Biochemist: A lone histidine stands out among the helices of this binding site. The target is an acyl-CoA dehydrogenase/oxidase C-terminal domain-containing protein from Burkholderiales, and the design is a 90-residue minibinder.

The target sequence is: MPKGVAGLTVTDFRTFDGQRGADLTFDNVRVPTAALIGQAGTAWDTLEAVTDYGVALLCAEAVGAMEAANALTLEYLKTRKQFGVPIGTFQVLQHRMADMFIHQEQAKSITILAAVKALTAPPDERRKLVSAAKVRVGKAMRFVGQQAIQMHGGMGMTNEMSISHYFKRLTAIEMTLGSTDFHRSRFISQPDFVAV

The starting design is: MSTPLGEMTDRDLKDILLENFRRAKRIADEFIGDDEDYDETMSDVRIEFAVINLLNLGDDPDEFDEAIDEMGATDDELAEAKRIYRELTS

Predicted starting complex, target first:
Amino acid sequence: MPKGVAGLTVTDFRTFDGQRGADLTFDNVRVPTAALIGQAGTAWDTLEAVTDYGVALLCAEAVGAMEAANALTLEYLKTRKQFGVPIGTFQVLQHRMADMFIHQEQAKSITILAAVKALTAPPDERRKLVSAAKVRVGKAMRFVGQQAIQMHGGMGMTNEMSISHYFKRLTAIEMTLGSTDFHRSRFISQPDFVAV
Amino acid sequence: MSTPLGEMTDRDLKDILLENFRRAKRIADEFIGDDEDYDETMSDVRIEFAVINLLNLGDDPDEFDEAIDEMGATDDELAEAKRIYRELTS
Repeated sequence: MPKGVAGLTVTDFRTFDGQRGADLTFDNVRVPTAALIGQAGTAWDTLEAVTDYGVALLCAEAVGAMEAANALTLEYLKTRKQFGVPIGTFQVLQHRMADMFIHQEQAKSITILAAVKALTAPPDERRKLVSAAKVRVGKAMRFVGQQAIQMHGGMGMTNEMSISHYFKRLTAIEMTLGSTDFHRSRFISQPDFVAV
Repeated sequence: MSTPLGEMTDRDLKDILLENFRRAKRIADEFIGDDEDYDETMSDVRIEFAVINLLNLGDDPDEFDEAIDEMGATDDELAEAKRIYRELTS
């Protein structure tokens, strides 16, 4: 749909990670029949399927960003010194780093499952698995992102540190194509979940 | 040789999930070892991987496969995984 169409309001903004976004408001927008893509009345099923695959790809991007954040954080633990030793020698920080890597592995696992099922599963199963993945990956992103910043201390939020860019991207991914709350609600709304 | 995502079998998925659990365990072994936190961390790992296996099994949440047996999850951990699975849905 072109910009400037009567009844369409576009509010441009930048995401927390600096990418472009827009809010669209539609009020009695009319478009010519020639602008129709696909069959009339079938767009939602197609849009939902494409969007679900997009969610799975966002989860994969999140896993990649967590891998990078964890690698940077581990290197920081090995090189940053306090009290005359690398800070990675302190047990508390070793345990946090382990938890961050474990969250990354768990997010990777559910992302692979969702990506495969987005391509192969019937719509009800696809919806369940894609939304479950976004919820669980979202939880992992928050943990890894917040802990990576905390492990870098005050330097972690500066624009000079690569870690701040990964934190911002993880935050933006959580809010893109449905938040954690949206996907939890969507998962709950799907039919055929057997209660025992 | 990698399998295209659209051609992966349920067995291929189970093998990948089990290998990812083994990686999580190696991370805990390496970074935590025998510390008190190890048991709590491994309990959380087993619970989350059990949730992932329930999602893989579809709408029959009462079945677990042999991969979950290798993880050594307790009855309480499996019950917690089922609770988490239901809370996503209820």

How do they meet?

Structural biologist: All structures and binding outcomes here are computational estimates, and none has been measured. That histidine, His95, touches binder Ile32, Asp35 and Asp37. Nearby, Ile27 and Phe31 on the binder's first helix cover target Ala98 and Phe101, while its second helix runs past target Ile102, Gln106, Ile110 and Leu113. Binder Asp10, Arg23 and Glu48 form salt bridges with target Lys117, Glu105 and Arg136, respectively. Each trial is compared with its parent, the best design so far.

Biochemist: What do Pro4Ser and Asn56Leu do in the first trial?

Structural biologist: Predicted affinity is lower. Binder position 56, on the second helix, rests against target Leu113 as either asparagine or leucine, so the greasier side chain finds no new partner. Position 4, in the opening loop, has no lasting contact either way.

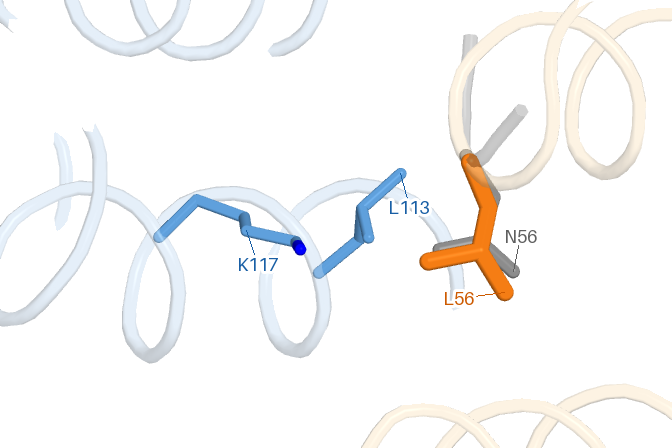
Asn56Leu near target Leu113 and Lys117, with the old side chain gray, the new one orange and target residues blue. Each close-up shows one of several predicted models, with close polar atoms joined by dashes; the text goes by what most predictions agree on, which may be fewer bonds.

Biochemist: And Asn56Leu paired with Arg86Ala?

Structural biologist: This too is expected to be a weaker binder. Leu56 still meets target Leu113, and position 86, on the fourth helix, stays off the interface. Elsewhere, binder Asp10 loses its salt bridge to target Lys117. Leu56 is the common suspect in both trials, though neither isolates it.

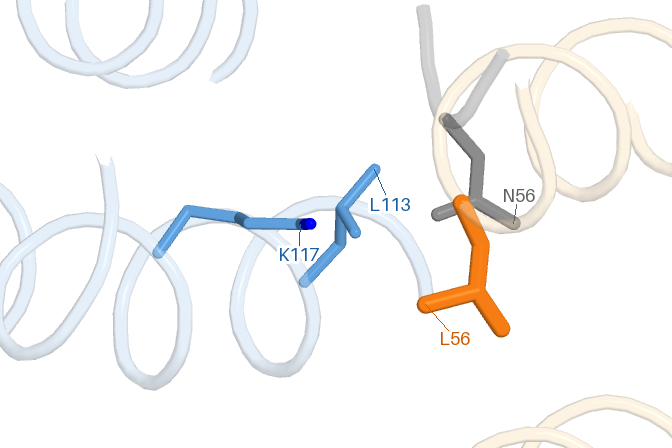
Asn56Leu beside target Leu113 and Lys117.

Biochemist: What about Ser2His with Leu55Trp?

Structural biologist: Predicted affinity is higher, and this becomes the parent. Leu55, on the second helix, touches target Ile110, Leu129, Ala132 and Phe187. Tryptophan keeps Leu129, trades the others for Leu113 and Lys128, and hydrogen-bonds to target Glu125. A broad ring with an NH donor plausibly suits this partly charged patch. Loop position 2 has no stable partner before or after, although its share cannot be separated.

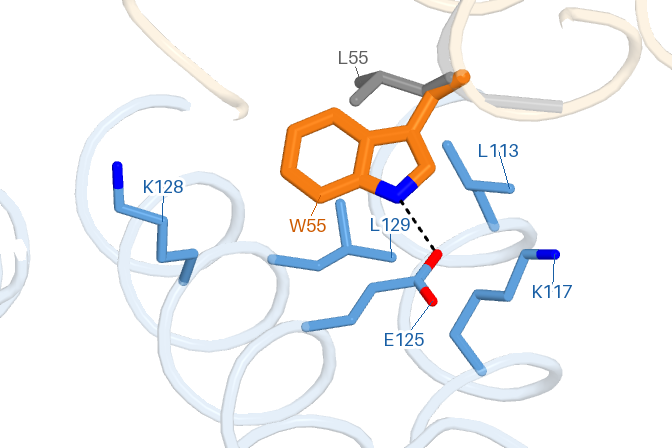
Leu55Trp, with the old binder laid onto the new pose, among target Leu113, Lys117, Glu125, Lys128 and Leu129.

Biochemist: How do Asn20Asp and Trp55Leu fare?

Structural biologist: The pair is predicted to be harmful. Of the tryptophan's target partners, leucine retains only Leu129. On the first helix, Asp20 keeps the asparagine's hydrogen bond to target Ser109 but puts a negative charge near target Glu105. Lost packing and repulsion could both contribute.

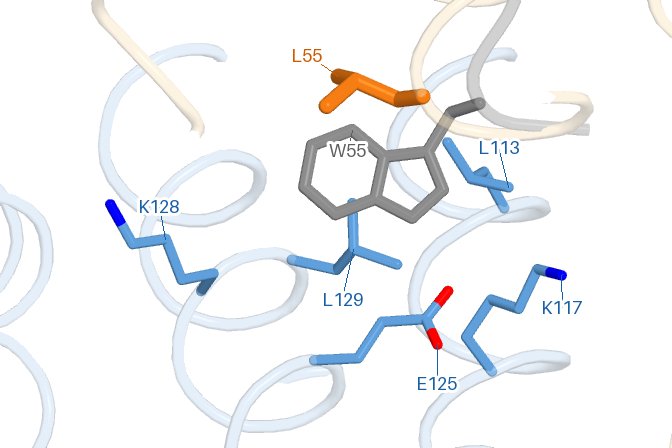
Trp55Leu among target Leu113, Lys117, Glu125, Lys128 and Leu129.

Biochemist: What follows from Glu48Thr and Trp55Asn?

Structural biologist: Predicted affinity is far lower. Threonine at 48, on the second helix, preserves a hydrogen bond to target Gln106, but being short and neutral it gives up the salt bridge to Arg136. Asn55 touches target Leu113 and Leu129 while losing Lys128 and Glu125. Either loss could matter.

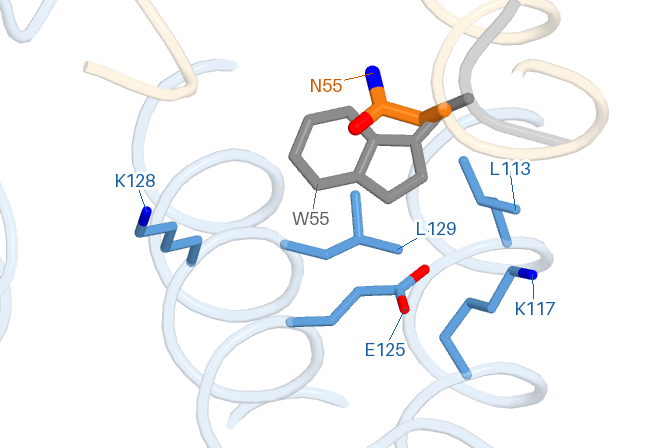
Trp55Asn with target Leu113, Lys117, Glu125, Lys128 and Leu129.

Biochemist: And Leu5Ser together with Glu48Asp?

Structural biologist: That design is expected to be a much weaker binder. Leu5, in the opening loop, grazes target Ala115, Val116 and Leu119, and serine lets go of them. Asp48 keeps the links to target Gln106 and Arg136. The cost may come from uncovering the hydrophobic patch or from the shorter acid's geometry.

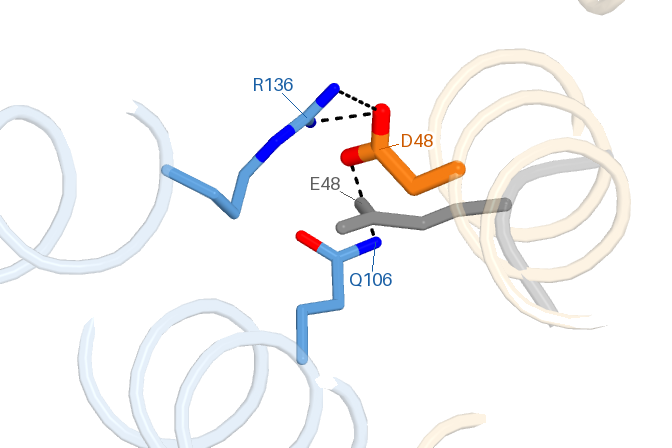
Glu48Asp beside target Gln106 and Arg136.

Biochemist: How does the trial of Asn56Ile and Glu87Val turn out?

Structural biologist: These substitutions are predicted to be very harmful. Ile56 leans on target Leu113, which this parent's asparagine only brushes, and position 87 on the fourth helix has no regular partner either way. However, binder Ile52 loses Leu113, and binder Leu88 loses a backbone hydrogen bond with target Lys128. Closer packing at one spot may disturb others.

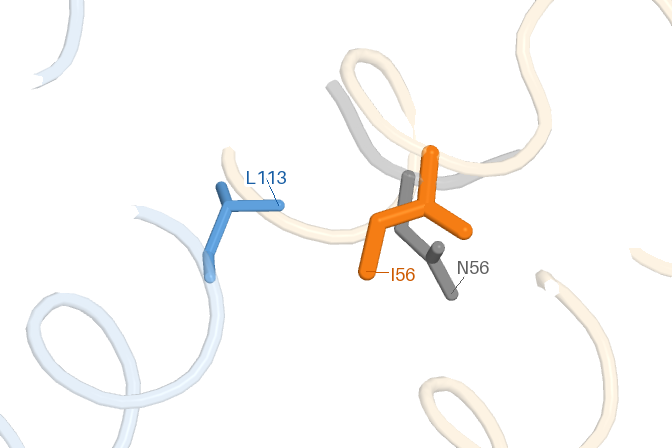
Asn56Ile against target Leu113.

Biochemist: What about Ala28Ser and Asn56Val?

Structural biologist: Predicted affinity is much lower. Val56 also settles against target Leu113, while Ser28, on the first helix, drops the alanine's faint contact with target Ile102. Around target His95, binder Asp37 disengages and Asp35 takes over the hydrogen bonding. Serine and valine are both poor helix formers, which may contribute.

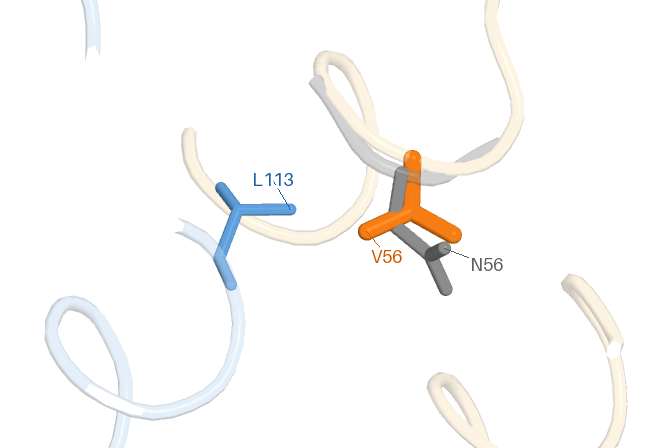
Asn56Val against target Leu113.

Biochemist: What happens with Ala24Tyr and Leu88Val?

Structural biologist: A far weaker binder is expected, but its placement is too uncertain to read contacts from. In the parent, Ala24 on the first helix skims target Ile102 and Glu105, and Leu88 on the fourth lies against target Phe187. Tyrosine might crowd the interface and valine might fall short, but that is conjecture.

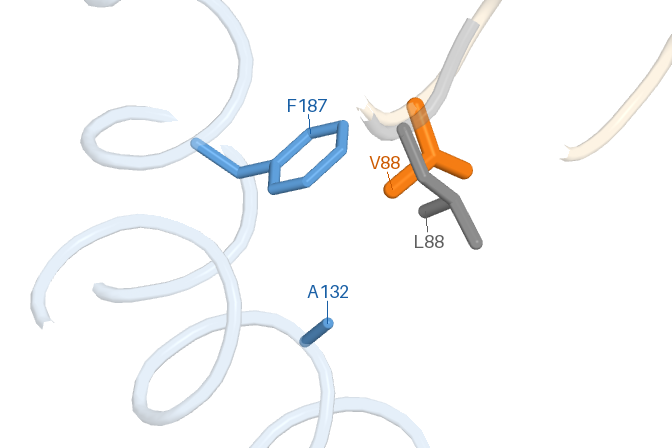
Leu88Val, with the variant laid onto the parent's pose, near target Ala132 and Phe187.

Biochemist: And Thr3Ile with Leu17Phe?

Structural biologist: The pair is predicted to be helpful, and both substitutions join the parent. Leu17, on the first helix, touches only target Ser109, whereas phenylalanine also spans Ile112 and Leu113, which binder Leu13 relinquishes. Binder Trp55 gains target Ala132. Loop position 3 remains unengaged, so the ring's cover of hydrophobic surface is the likelier explanation, though it is not tested alone.

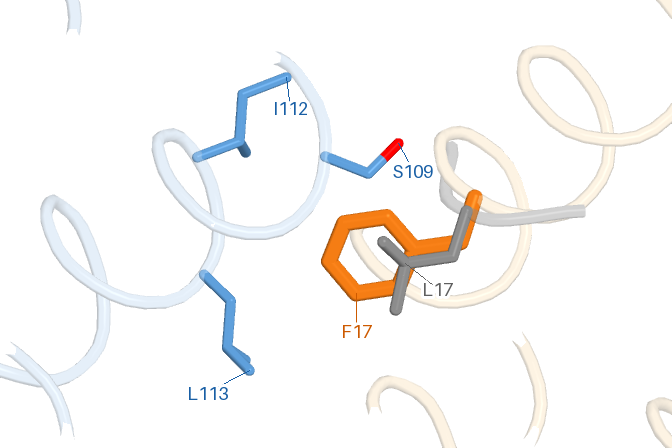
Leu17Phe with target Ser109, Ile112 and Leu113.

Biochemist: What do Ala24Ser and Glu30Ala do?

Structural biologist: They are predicted to be harmless, with no clear gain, so the parent stays. Like alanine, Ser24 only grazes target Ile102, and it now brushes Glu105 too. Position 30, on the same helix, holds no target residue in either form. The binder shifts, but a small side chain at 24 seems tolerated.

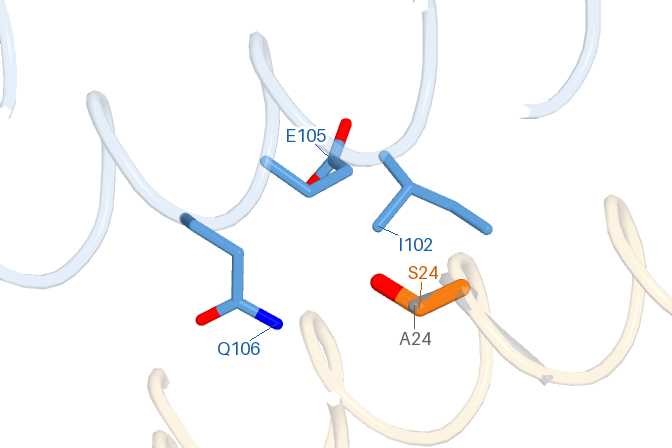
Ala24Ser near target Ile102, Glu105 and Gln106.

Biochemist: How about His2Ser and Asn56Ala?

Structural biologist: Predicted affinity is far lower. Ala56 keeps the contact with target Leu113 and position 2 still has no lasting partner, so the local contacts do not explain it. Farther away, binder Asp10 loses its bridge to target Lys117, and binder Phe17 loses target Ile112.

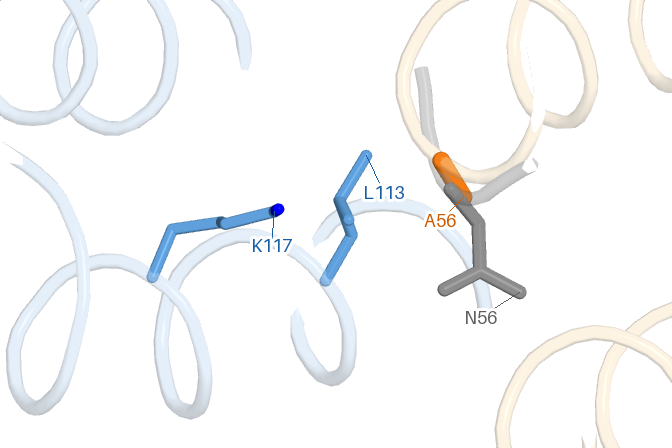
Asn56Ala beside target Leu113 and Lys117.

Biochemist: What comes of Leu13Phe with Asn20Asp?

Structural biologist: The result is expected to be a much weaker binder. Phe13, on the first helix, keeps target Val116 and adds Ile112. Asp20 retains target Ser109 and gains a salt bridge to Lys108, but again sits near Glu105. The pose moves, parting binder Met8 from target Val116, Asp10 from target Lys117 and Phe31 from target Leu74. Those losses and the repulsion may outweigh the new contacts.

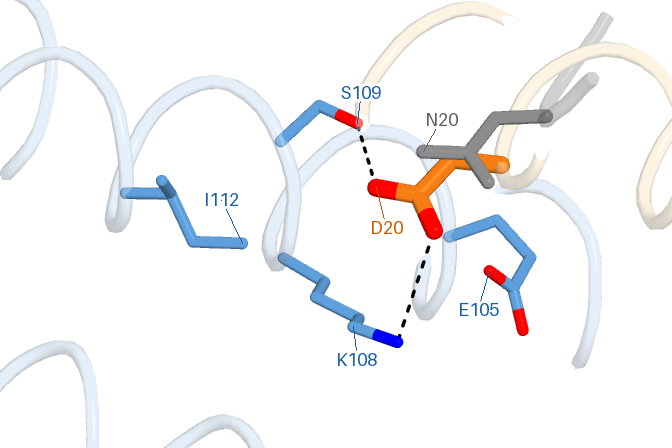
Asn20Asp among target Glu105, Lys108, Ser109 and Ile112.

Biochemist: And Asp10Gln with Asn56Gln?

Structural biologist: Together they are predicted to be very harmful. Neutral glutamine at 10, on the first helix, forfeits the salt bridge to target Lys117, while Gln56 stays on target Leu113. The binder shifts, and its Trp55 and Thr89 both lose target Lys128. The missing charge is a plausible cause, but Gln56 may share the blame.

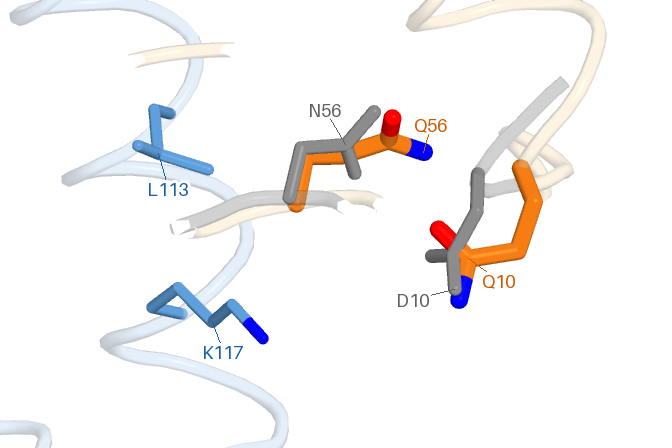
Asn56Gln and Asp10Gln with target Leu113 and Lys117.

Biochemist: What about Asp10Glu and Asn20Ser?

Structural biologist: Predicted affinity is about the same, and the parent is kept. Despite a shift in pose, Glu10 maintains the bridge to target Lys117. Ser20 preserves the hydrogen bond to target Ser109 and adds one to Glu105. Each substitution appears to retain the chemistry its position needs.

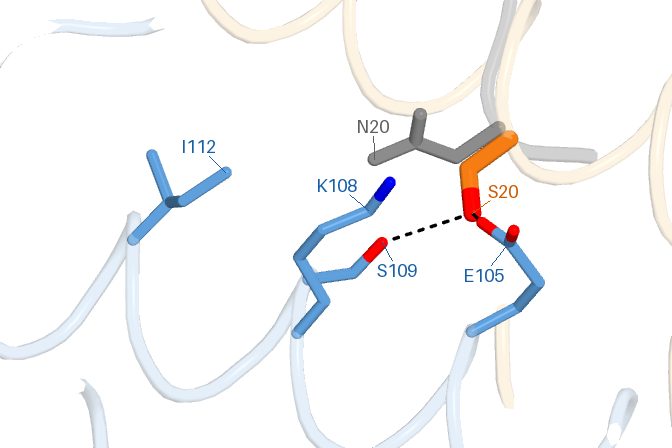
Asn20Ser among target Glu105, Lys108, Ser109 and Ile112.

Biochemist: Which design comes out best overall?

Structural biologist: The one carrying Ser2His, Thr3Ile, Leu17Phe and Leu55Trp. Its predicted affinity is far higher than the starting design's, and its interface is modelled with confidence.

Its sequence is: MHIPLGEMTDRDLKDIFLENFRRAKRIADEFIGDDEDYDETMSDVRIEFAVINLWNLGDDPDEFDEAIDEMGATDDELAEAKRIYRELTS

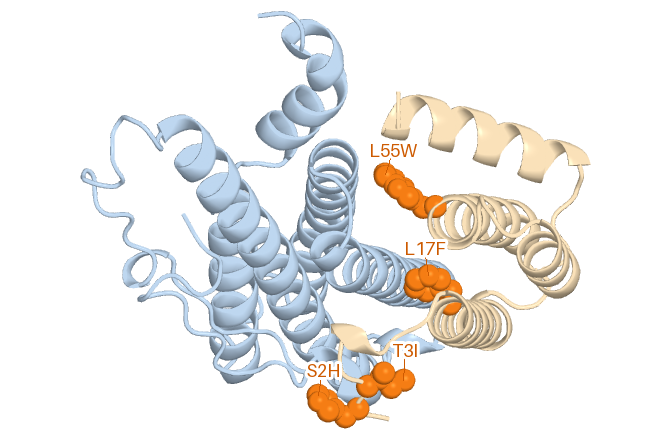
The whole final complex, with the target pale blue, the binder pale orange and side chains that differ from the start as orange spheres.

Biochemist: So what does this target want from a binder?

Structural biologist: The predictions favor aromatic side chains around target Leu113: phenylalanine at binder position 17, reaching target Ile112, and tryptophan at 55, reaching target Lys128, Leu129 and Ala132. Binder Leu5, Met8, Leu13, Ile27, Phe31, Ile52 and Leu88 extend the hydrophobic cover, and Asp35 and Asp37 engage target His95, though most of these go unvaried. The polar preferences appear to be an acid at 10 for target Lys117, glutamate at 48 for target Arg136, and a neutral hydrogen-bonding residue at 20 for target Ser109.

The predictions also favor keeping position 24 small and retaining Asn56, since every design replacing that asparagine fares worse despite still touching target Leu113. They disfavor aspartate at 20 and smaller side chains at 48 or 55. Because every substitution comes in a pair, each of these preferences remains an inference.